# Fitting a minibinder to an archaeal tRNA intron endonuclease

How can one small protein satisfy a strand's hydrogen-bonding backbone, cover oily side chains and accommodate acidic ones nearby? That is the problem posed by this site on an archaeal protein containing a tRNA intron endonuclease catalytic domain. All structures and binding outcomes here are computed, not measured.

Target: MKIHGILKGRAVTIPNKKDEARLLSKHYGKRDKLGLFKLNLVEAEYLQDKNRLSVVDLAGKIVDLTKIIINSKTLKIERAVYAKLRLDGYVVDFDKTRVANMTRNTTNFSRLQKIWVCYKKKEKYLVRILDENSALKWQNLFKLTDLAAKNKIKLILAIVDKDEDVTLESVQFTNLK

Starting binder: SLKLKENQKLEMNLNIGGRPVHIIIMKDHIIVKDEDGKEKDIPKEDPDYQDVLDIVSEHLKKN

The two are predicted to dock like this:
């Protein structure tokens, strides 16, 4: 059973309210500040690739989201990480405000690095994406683990190689008693 | 250049060379557990202490 979506800008909207609720119950998409439900391109392409979503543009033409994603190095990396997280049982929270609030005051990250929030079994995780152009020095790793501990979150490193294979690694900072 | 206090530890689950490894870094020693569960306790005075830190550092640079 395919859900129908409409590509609007850089997001996919879902006209059918039943389908919207079904996606939300499976932890896909989010509502914007006006309450409008949207899937970002990476979520939508994941669902399309699994034959769970069909997408048309505003003119009603069928859209292959993969063709949009493969033209962006950043979106290709994000697609790979998102798919790996979903395969491993995580759901991803794309609320930009939450991530921005956590990182704004505590660290400087390189220009292409992404930080996501995700969940598994009610545990919250901070995900730092490291691709072939990334380097994470001890000082920056410590700052990131401190940020995670301060927010009572665990840290995952999502390591993406040149073939877009993703390995999830964990790092946890603990104060001993 | 990692500076831990005596009451702190950094615990990692990494995939180095295609092998899962569990590393616990403390101020004065490192514990390494391999995929078979075999543990090695490496005191700070052992040259392997810095070798493990260097291996982890290179792993995080190479991605």
């Amino acid at each position: 059973m395919k859900i129908h979506g409409i590509l609007k800008g850089r997001a996919v909207t879902i006209p059918n309210k039943k389908d919207e609720a079904r996606l939300l119950s499976k932890h896909y998409g989010k509502r914007d500040k006006l309450g409008l439900f949207k899937l970002n391109l990476v979520e939508a392409e994941y669902l399309q690739d699994k034959n769970r979503l069909s997408v048309v543009d505003l003119a009603g033409k069928i859209v292959d989201l993969t063709k949009i994603i493969i033209n962006s190095k950043t979106l290709k990396i994000e697609r790979a990480v998102y798919a790996k997280l979903r395969l491993d049982g995580y759901v991803v929270d794309f609320d930009k405000t939450r991530v921005a609030n956590m990182t704004r005051n505590t660290t400087n990250f390189s220009r292409l690095q992404k930080i996501w929030v995700c969940y598994k079994k009610k545990e919250k995780y901070l995900v730092r994406i490291l691709d072939e152009n990334s380097a994470l020095k001890w000082q920056n790793l410590f700052k990131l683990t401190d940020l995670a501990a301060k927010n009572k979150i665990k840290l995952i490193l999502a390591i993406v190689d040149k073939d877009e294979d993703v390995t999830l690694e964990s790092v946890q900072f603990t104060n001993l008693k | 250049s990692l500076k831990l206090k005596e009451n702190q530890k950094l615990e990692m689950n990494l995939n180095i060379g295609g092998r899962p490894v569990h590393i616990i870094i403390m101020k004065d020693h490192i514990i390494v557990k391999d995929e078979d569960g075999k543990e090695k306790d490496i005191p700070k005075e052992d040259p392997d202490y810095q070798d493990v830190l260097d291996i982890v550092s290179e792993h995080l640079k190479k991605n």

Positions 1–63 below belong to the binder, and higher numbers to the target. In the starting model, the binder's first strand pairs with the target strand around S170–T174, while its helix lies against W138.

## K9R and L14S

Is binding diminished in this mutant?

Prediction: Yes, greatly, so the starting design stays. In the first strand, K9 rests against T174 and L176, and L14 against E169. The mutant cannot be placed reliably. Serine may leave too little nonpolar surface at 14, but neither mutation is tested alone.

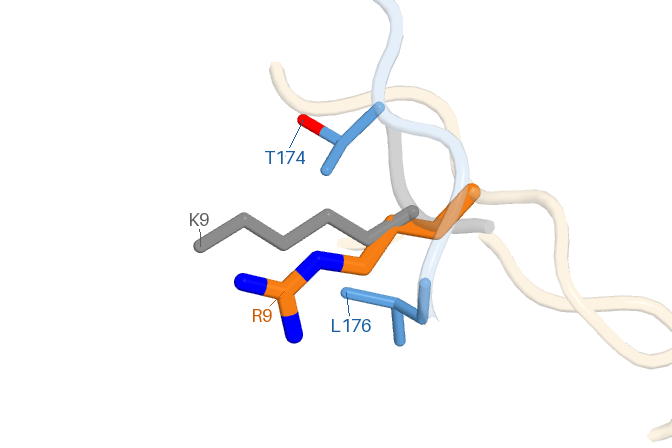
K9R beside target T174 and L176, with the old side chain gray, the new one orange and target residues blue. These views use one predicted model apiece and draw its polar contacts as dashes; the text follows the consensus of the predictions, so the two can differ.

## K61E and K62R

What's the likely effect of this pair?

Prediction: Likely a gain in binding, and both carry forward. Neither lysine engages the target much. Now helix residue E61 lies against K137, a plausible charge match, while loop residue R62 meets I159 and hydrogen-bonds to the backbone of D131 and V160. Arginine's branched tip suits such bridging, though either mutation could supply the gain.

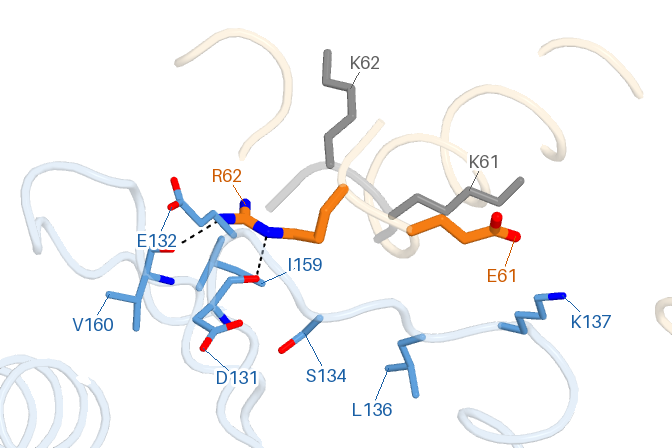
K61E and K62R with target D131, K137, I159 and V160.

## L10V, L14N, N15Y and V56F

What do these mutations do to the interaction?

Prediction: They loosen it severely and are discarded. Beforehand, strand residue L10 touches F142, V171 and F173, L14 and N15 meet E169, and helix residue V56 touches W138. No dependable complex emerges afterward, perhaps because both strand and helix packing are disturbed.

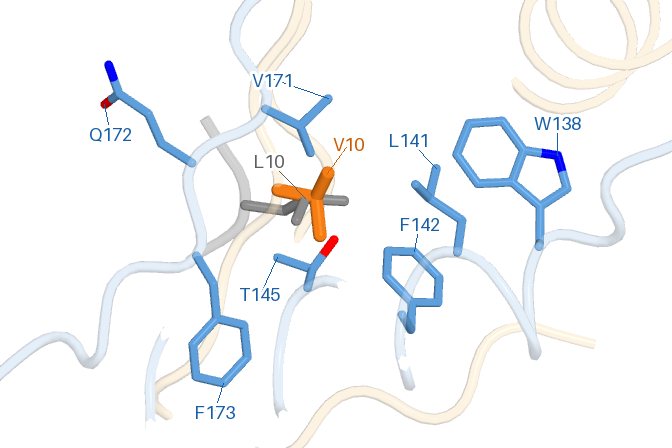
L10V among target F142, V171 and F173.

## M12I and R62V

Is this mutant a gain or a loss for binding?

Prediction: Seemingly a large loss, so neither mutation stays. Strand residue M12 normally touches W138 and V171, and R62 bonds to the target backbone. Valine's side chain cannot make those bonds, which may contribute, but the mutant's placement is uncertain.

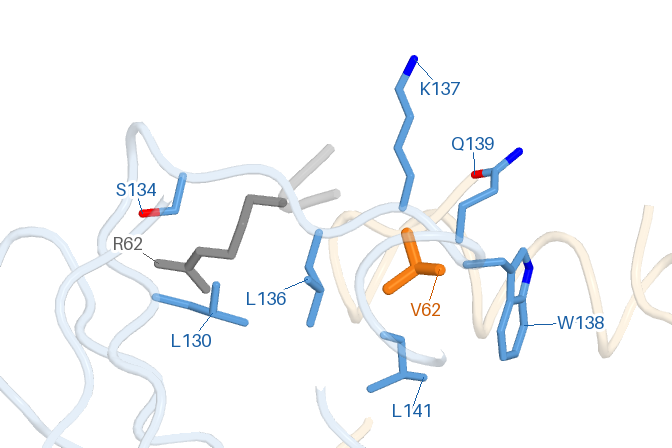
R62V, overlaid on the earlier design's pose, near target L136, K137 and W138.

## L2I and L14R

Is binding diminished by these substitutions?

Prediction: Yes, sharply, and both are dropped. Loop residue L2 had covered W138 and F142; the new contacts cannot be assigned. Arginine looks like a partner for E169, yet this pair fares badly, hinting that leucine's shape at 14 matters more than charge.

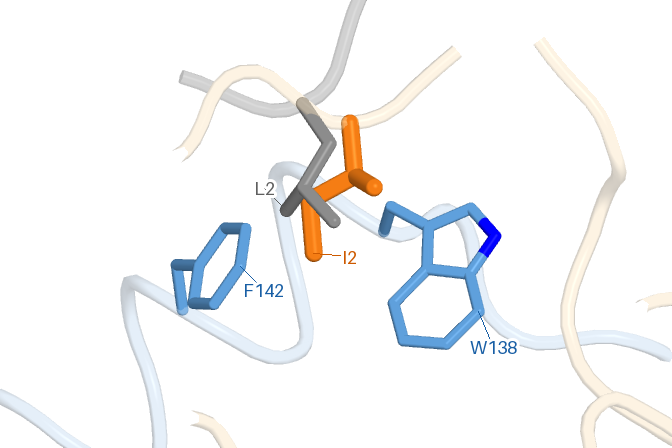
L2I beside target W138 and F142.

## K9M, N13Q and L60H

What's the likely effect of this combination?

Prediction: Likely a loss, so it is set aside. M9 preserves lysine's contacts. Q13 keeps its strand pairing but loses asparagine's additional hydrogen bond to S170. In the helix, H60 trades packing against L136 for L157 and bonds to E169. The binder shifts, parting L10 from F142 and breaking R62's bond to D131, which may outweigh the new bond.

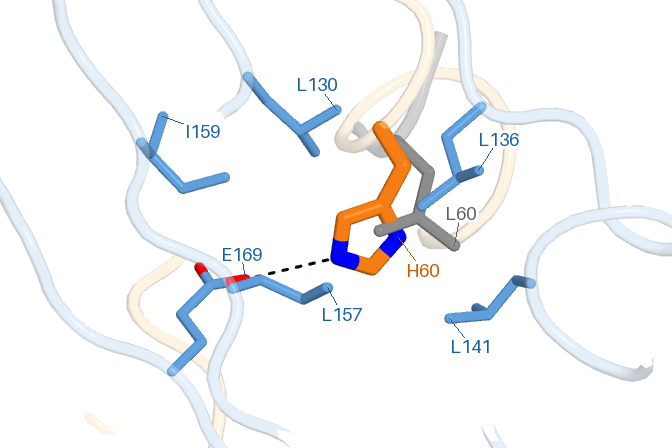
L60H with target L136, L157 and E169.

## L2P, E45S and Y49F

What does this trio do to the interaction?

Prediction: It tightens it, giving the best design so far. P2 retains contact with W138 and F142, and nearby L4 gains packing against F142 and F173. Proline may stiffen this loop in a useful shape. Loop position 45 and helix position 49 make no lasting target contact before or after, but could help indirectly.

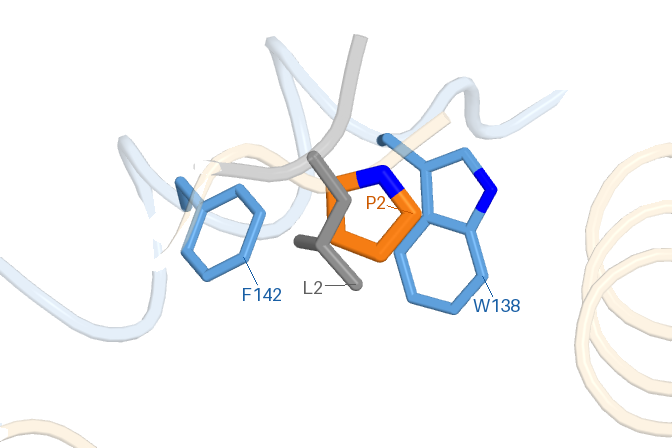
L2P beside target W138 and F142.

## S1L, N7T, L53Y and R62K

Would you call this mutant a gain or a loss?

Prediction: Seemingly a loss, and it is not kept. Terminal L1 and helix residue Y53 increase contact with W138, while T7 preserves the loop's backbone bond to L176. However, S57 leaves W138, and K62 lacks arginine's hydrogen bonds. The added packing apparently fails to compensate.

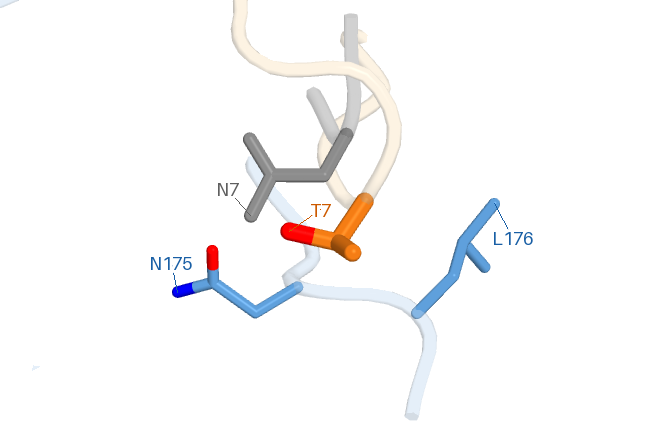
N7T beside target N175 and L176.

## L4F, N7G and V56M

Is binding diminished with these three mutations?

Prediction: Yes, markedly, so none carries forward. F4 keeps leucine's contact with F142 but loses F173. G7 still bonds to L176, and M56 still touches W138. A poorer fit at 4 or a floppier loop with glycine could be responsible.

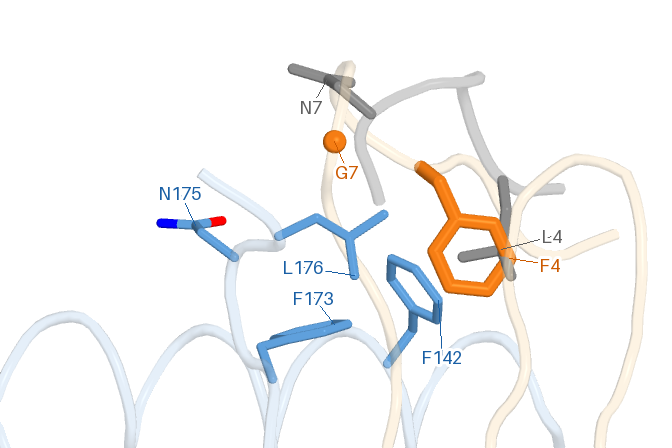
L4F and N7G with target F142, F173 and L176.

## S1D, K9R and H59Q

What effect is this set likely to have?

Prediction: Likely a large loss, leaving the best design so far unchanged. D1, like serine, only grazes W138, and R9 maintains strand pairing. Helix residue H59 had pressed against E169 and hydrogen-bonded to it, whereas glutamine scarcely reaches it. That change may matter, as may L4 separating from F173.

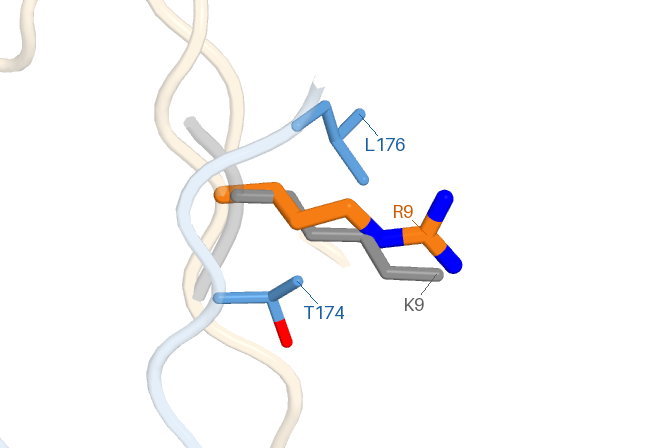
K9R alongside target T174 and L176.

## E6P, K9M, D51R and E58K

What happens to the interaction in this mutant?

Prediction: It tightens, and all four mutations are kept. M9 retains the contacts with T174 and regains one with L176, a good partner for a nonpolar chain. Loop position 6 and helix positions 51 and 58 have no persistent target contact either way. They might help through stiffness or overall charge, so methionine cannot take sole credit.

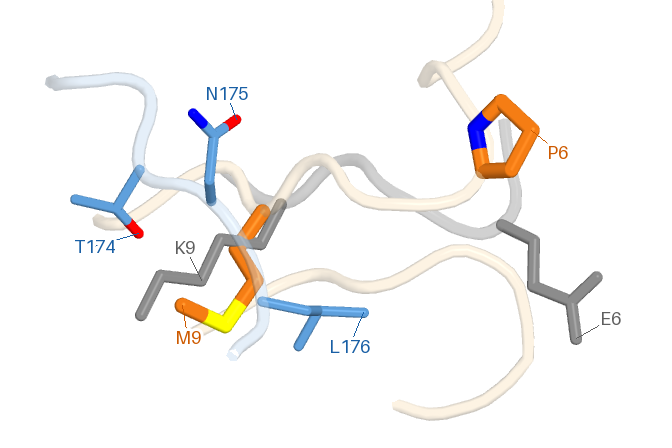
K9M and E6P with target T174, N175 and L176.

## K3D, E11D and R62G

In your view, does binding gain or lose here?

Prediction: Seemingly it loses, and the mutant is dropped. Loop position 3 only brushes F142 with either residue. D11 maintains strand pairing but loses glutamate's extra hydrogen bond to Q172, probably through shorter reach. G62 gives up the bonds to D131 and V160.

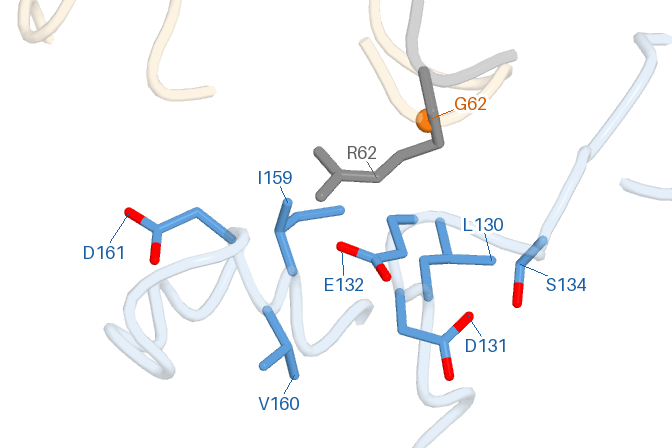
R62G near target D131, E132, S134 and V160.

## M9A, L60F and R62K

Is binding diminished in this combination?

Prediction: No, it is about the same, and the best design so far stands. A9 keeps its backbone bond but loses packing against T174, and K62 forfeits arginine's bonds. F60 reaches beyond L136 to L141 and L157, so broader hydrophobic contact may offset those losses.

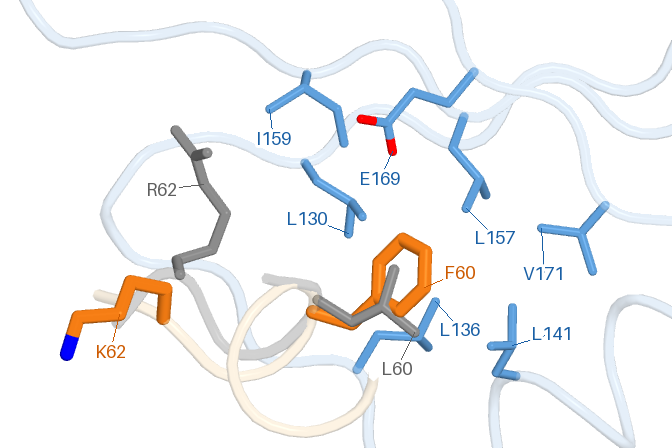
L60F and R62K with target L136, L141, L157 and I159.

## L4M, L10I and R62L

What's the likely result of these substitutions?

Prediction: Likely a steep loss, so none is retained. M4 and I10 both lose F173, although I10 picks up T145. L62 exchanges arginine's hydrogen bonds for contact with L136 and W138, and L60 loses its backbone bond to L136. Hydrophobicity alone seems insufficient without a matching shape.

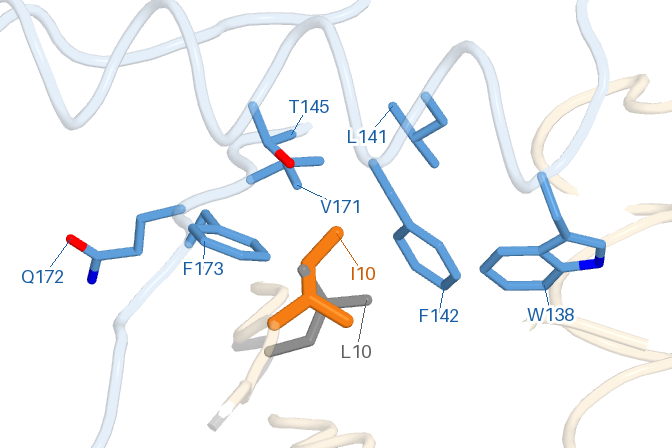
L10I among target F142, T145, V171 and F173.

## L4M, P6I, E11L and N15K

What do these four do to the interaction?

Prediction: They loosen it greatly and are discarded. Previously, L4 meets F142 and F173, E11 bonds to Q172, and N15 touches T167, while P6 makes no steady contact. Leucine cannot reproduce E11's side-chain bond, but without a trustworthy model the cause remains open.

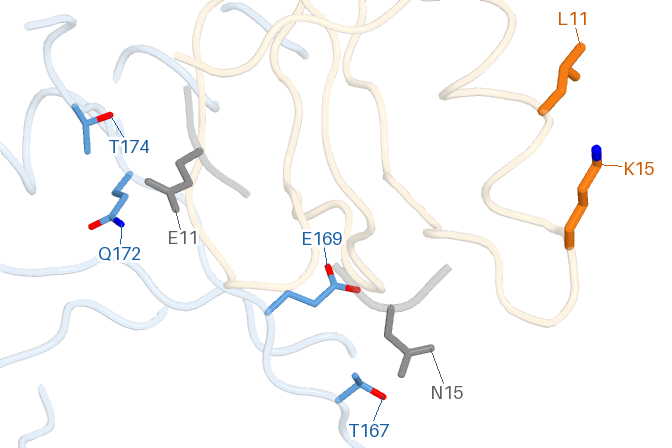
E11L and N15K, overlaid on the earlier design's pose, with target T167, E169 and Q172.

## P2L, L4M, Q8Y and L14H

Would you judge this mutant a gain or a loss?

Prediction: Seemingly a heavy loss, and it is not adopted. P2, L4 and strand residue Q8 had together covered W138, F142 and F173, with L14 against E169. The mutant finds no convincing placement. Earlier designs dock with leucine at 2, so suspicion falls more on the other changes.

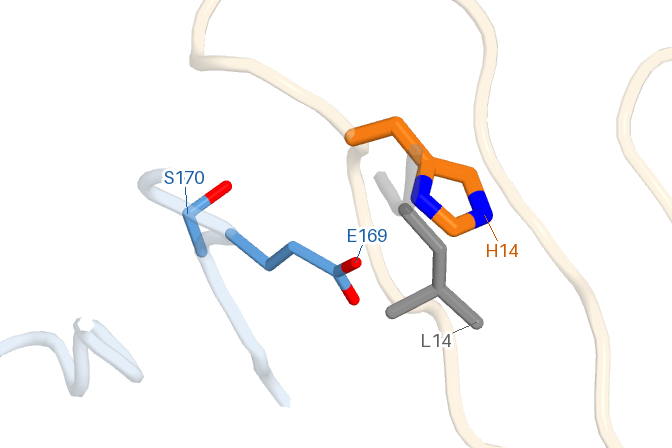
L14H beside target E169 and S170.

## What does this target want from a binder?

The best design overall carries L2P, E6P, K9M, E45S, Y49F, D51R, E58K, K61E and K62R. Its interface is modelled with confidence, and its predicted binding is far better than the starting design's.

Final binder: SPKLKPNQMLEMNLNIGGRPVHIIIMKDHIIVKDEDGKEKDIPKSDPDFQRVLDIVSKHLERN

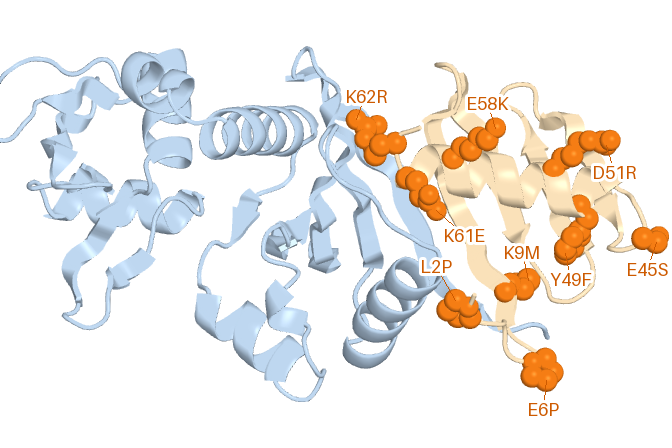
The final complex, with the target pale blue, the binder pale orange and side chains that differ from the start as orange spheres.

The predictions favor backbone pairing from binder positions 7, 9, 11 and 13 to target L176, T174, Q172 and S170, reinforced by side-chain hydrogen bonds from E11 and N13. They favor nonpolar P2, L4 and L10 over the target's aromatic patch, and M9 beside L176. Binder I25, L53, V56 and S57 cover W138, H59 bonds to E169, and a hydrophobic residue at 60 meets L136. Arginine is preferred at 62 for reaching the target backbone, although lysine is tolerated in the mutant containing F60.

The predictions argue against replacing L4, L10, L14 or N15, since every mutant that does so fares far worse, even with similar hydrophobic residues at 4 or 10. Because mutations always arrive in groups, these preferences for individual positions remain inferences.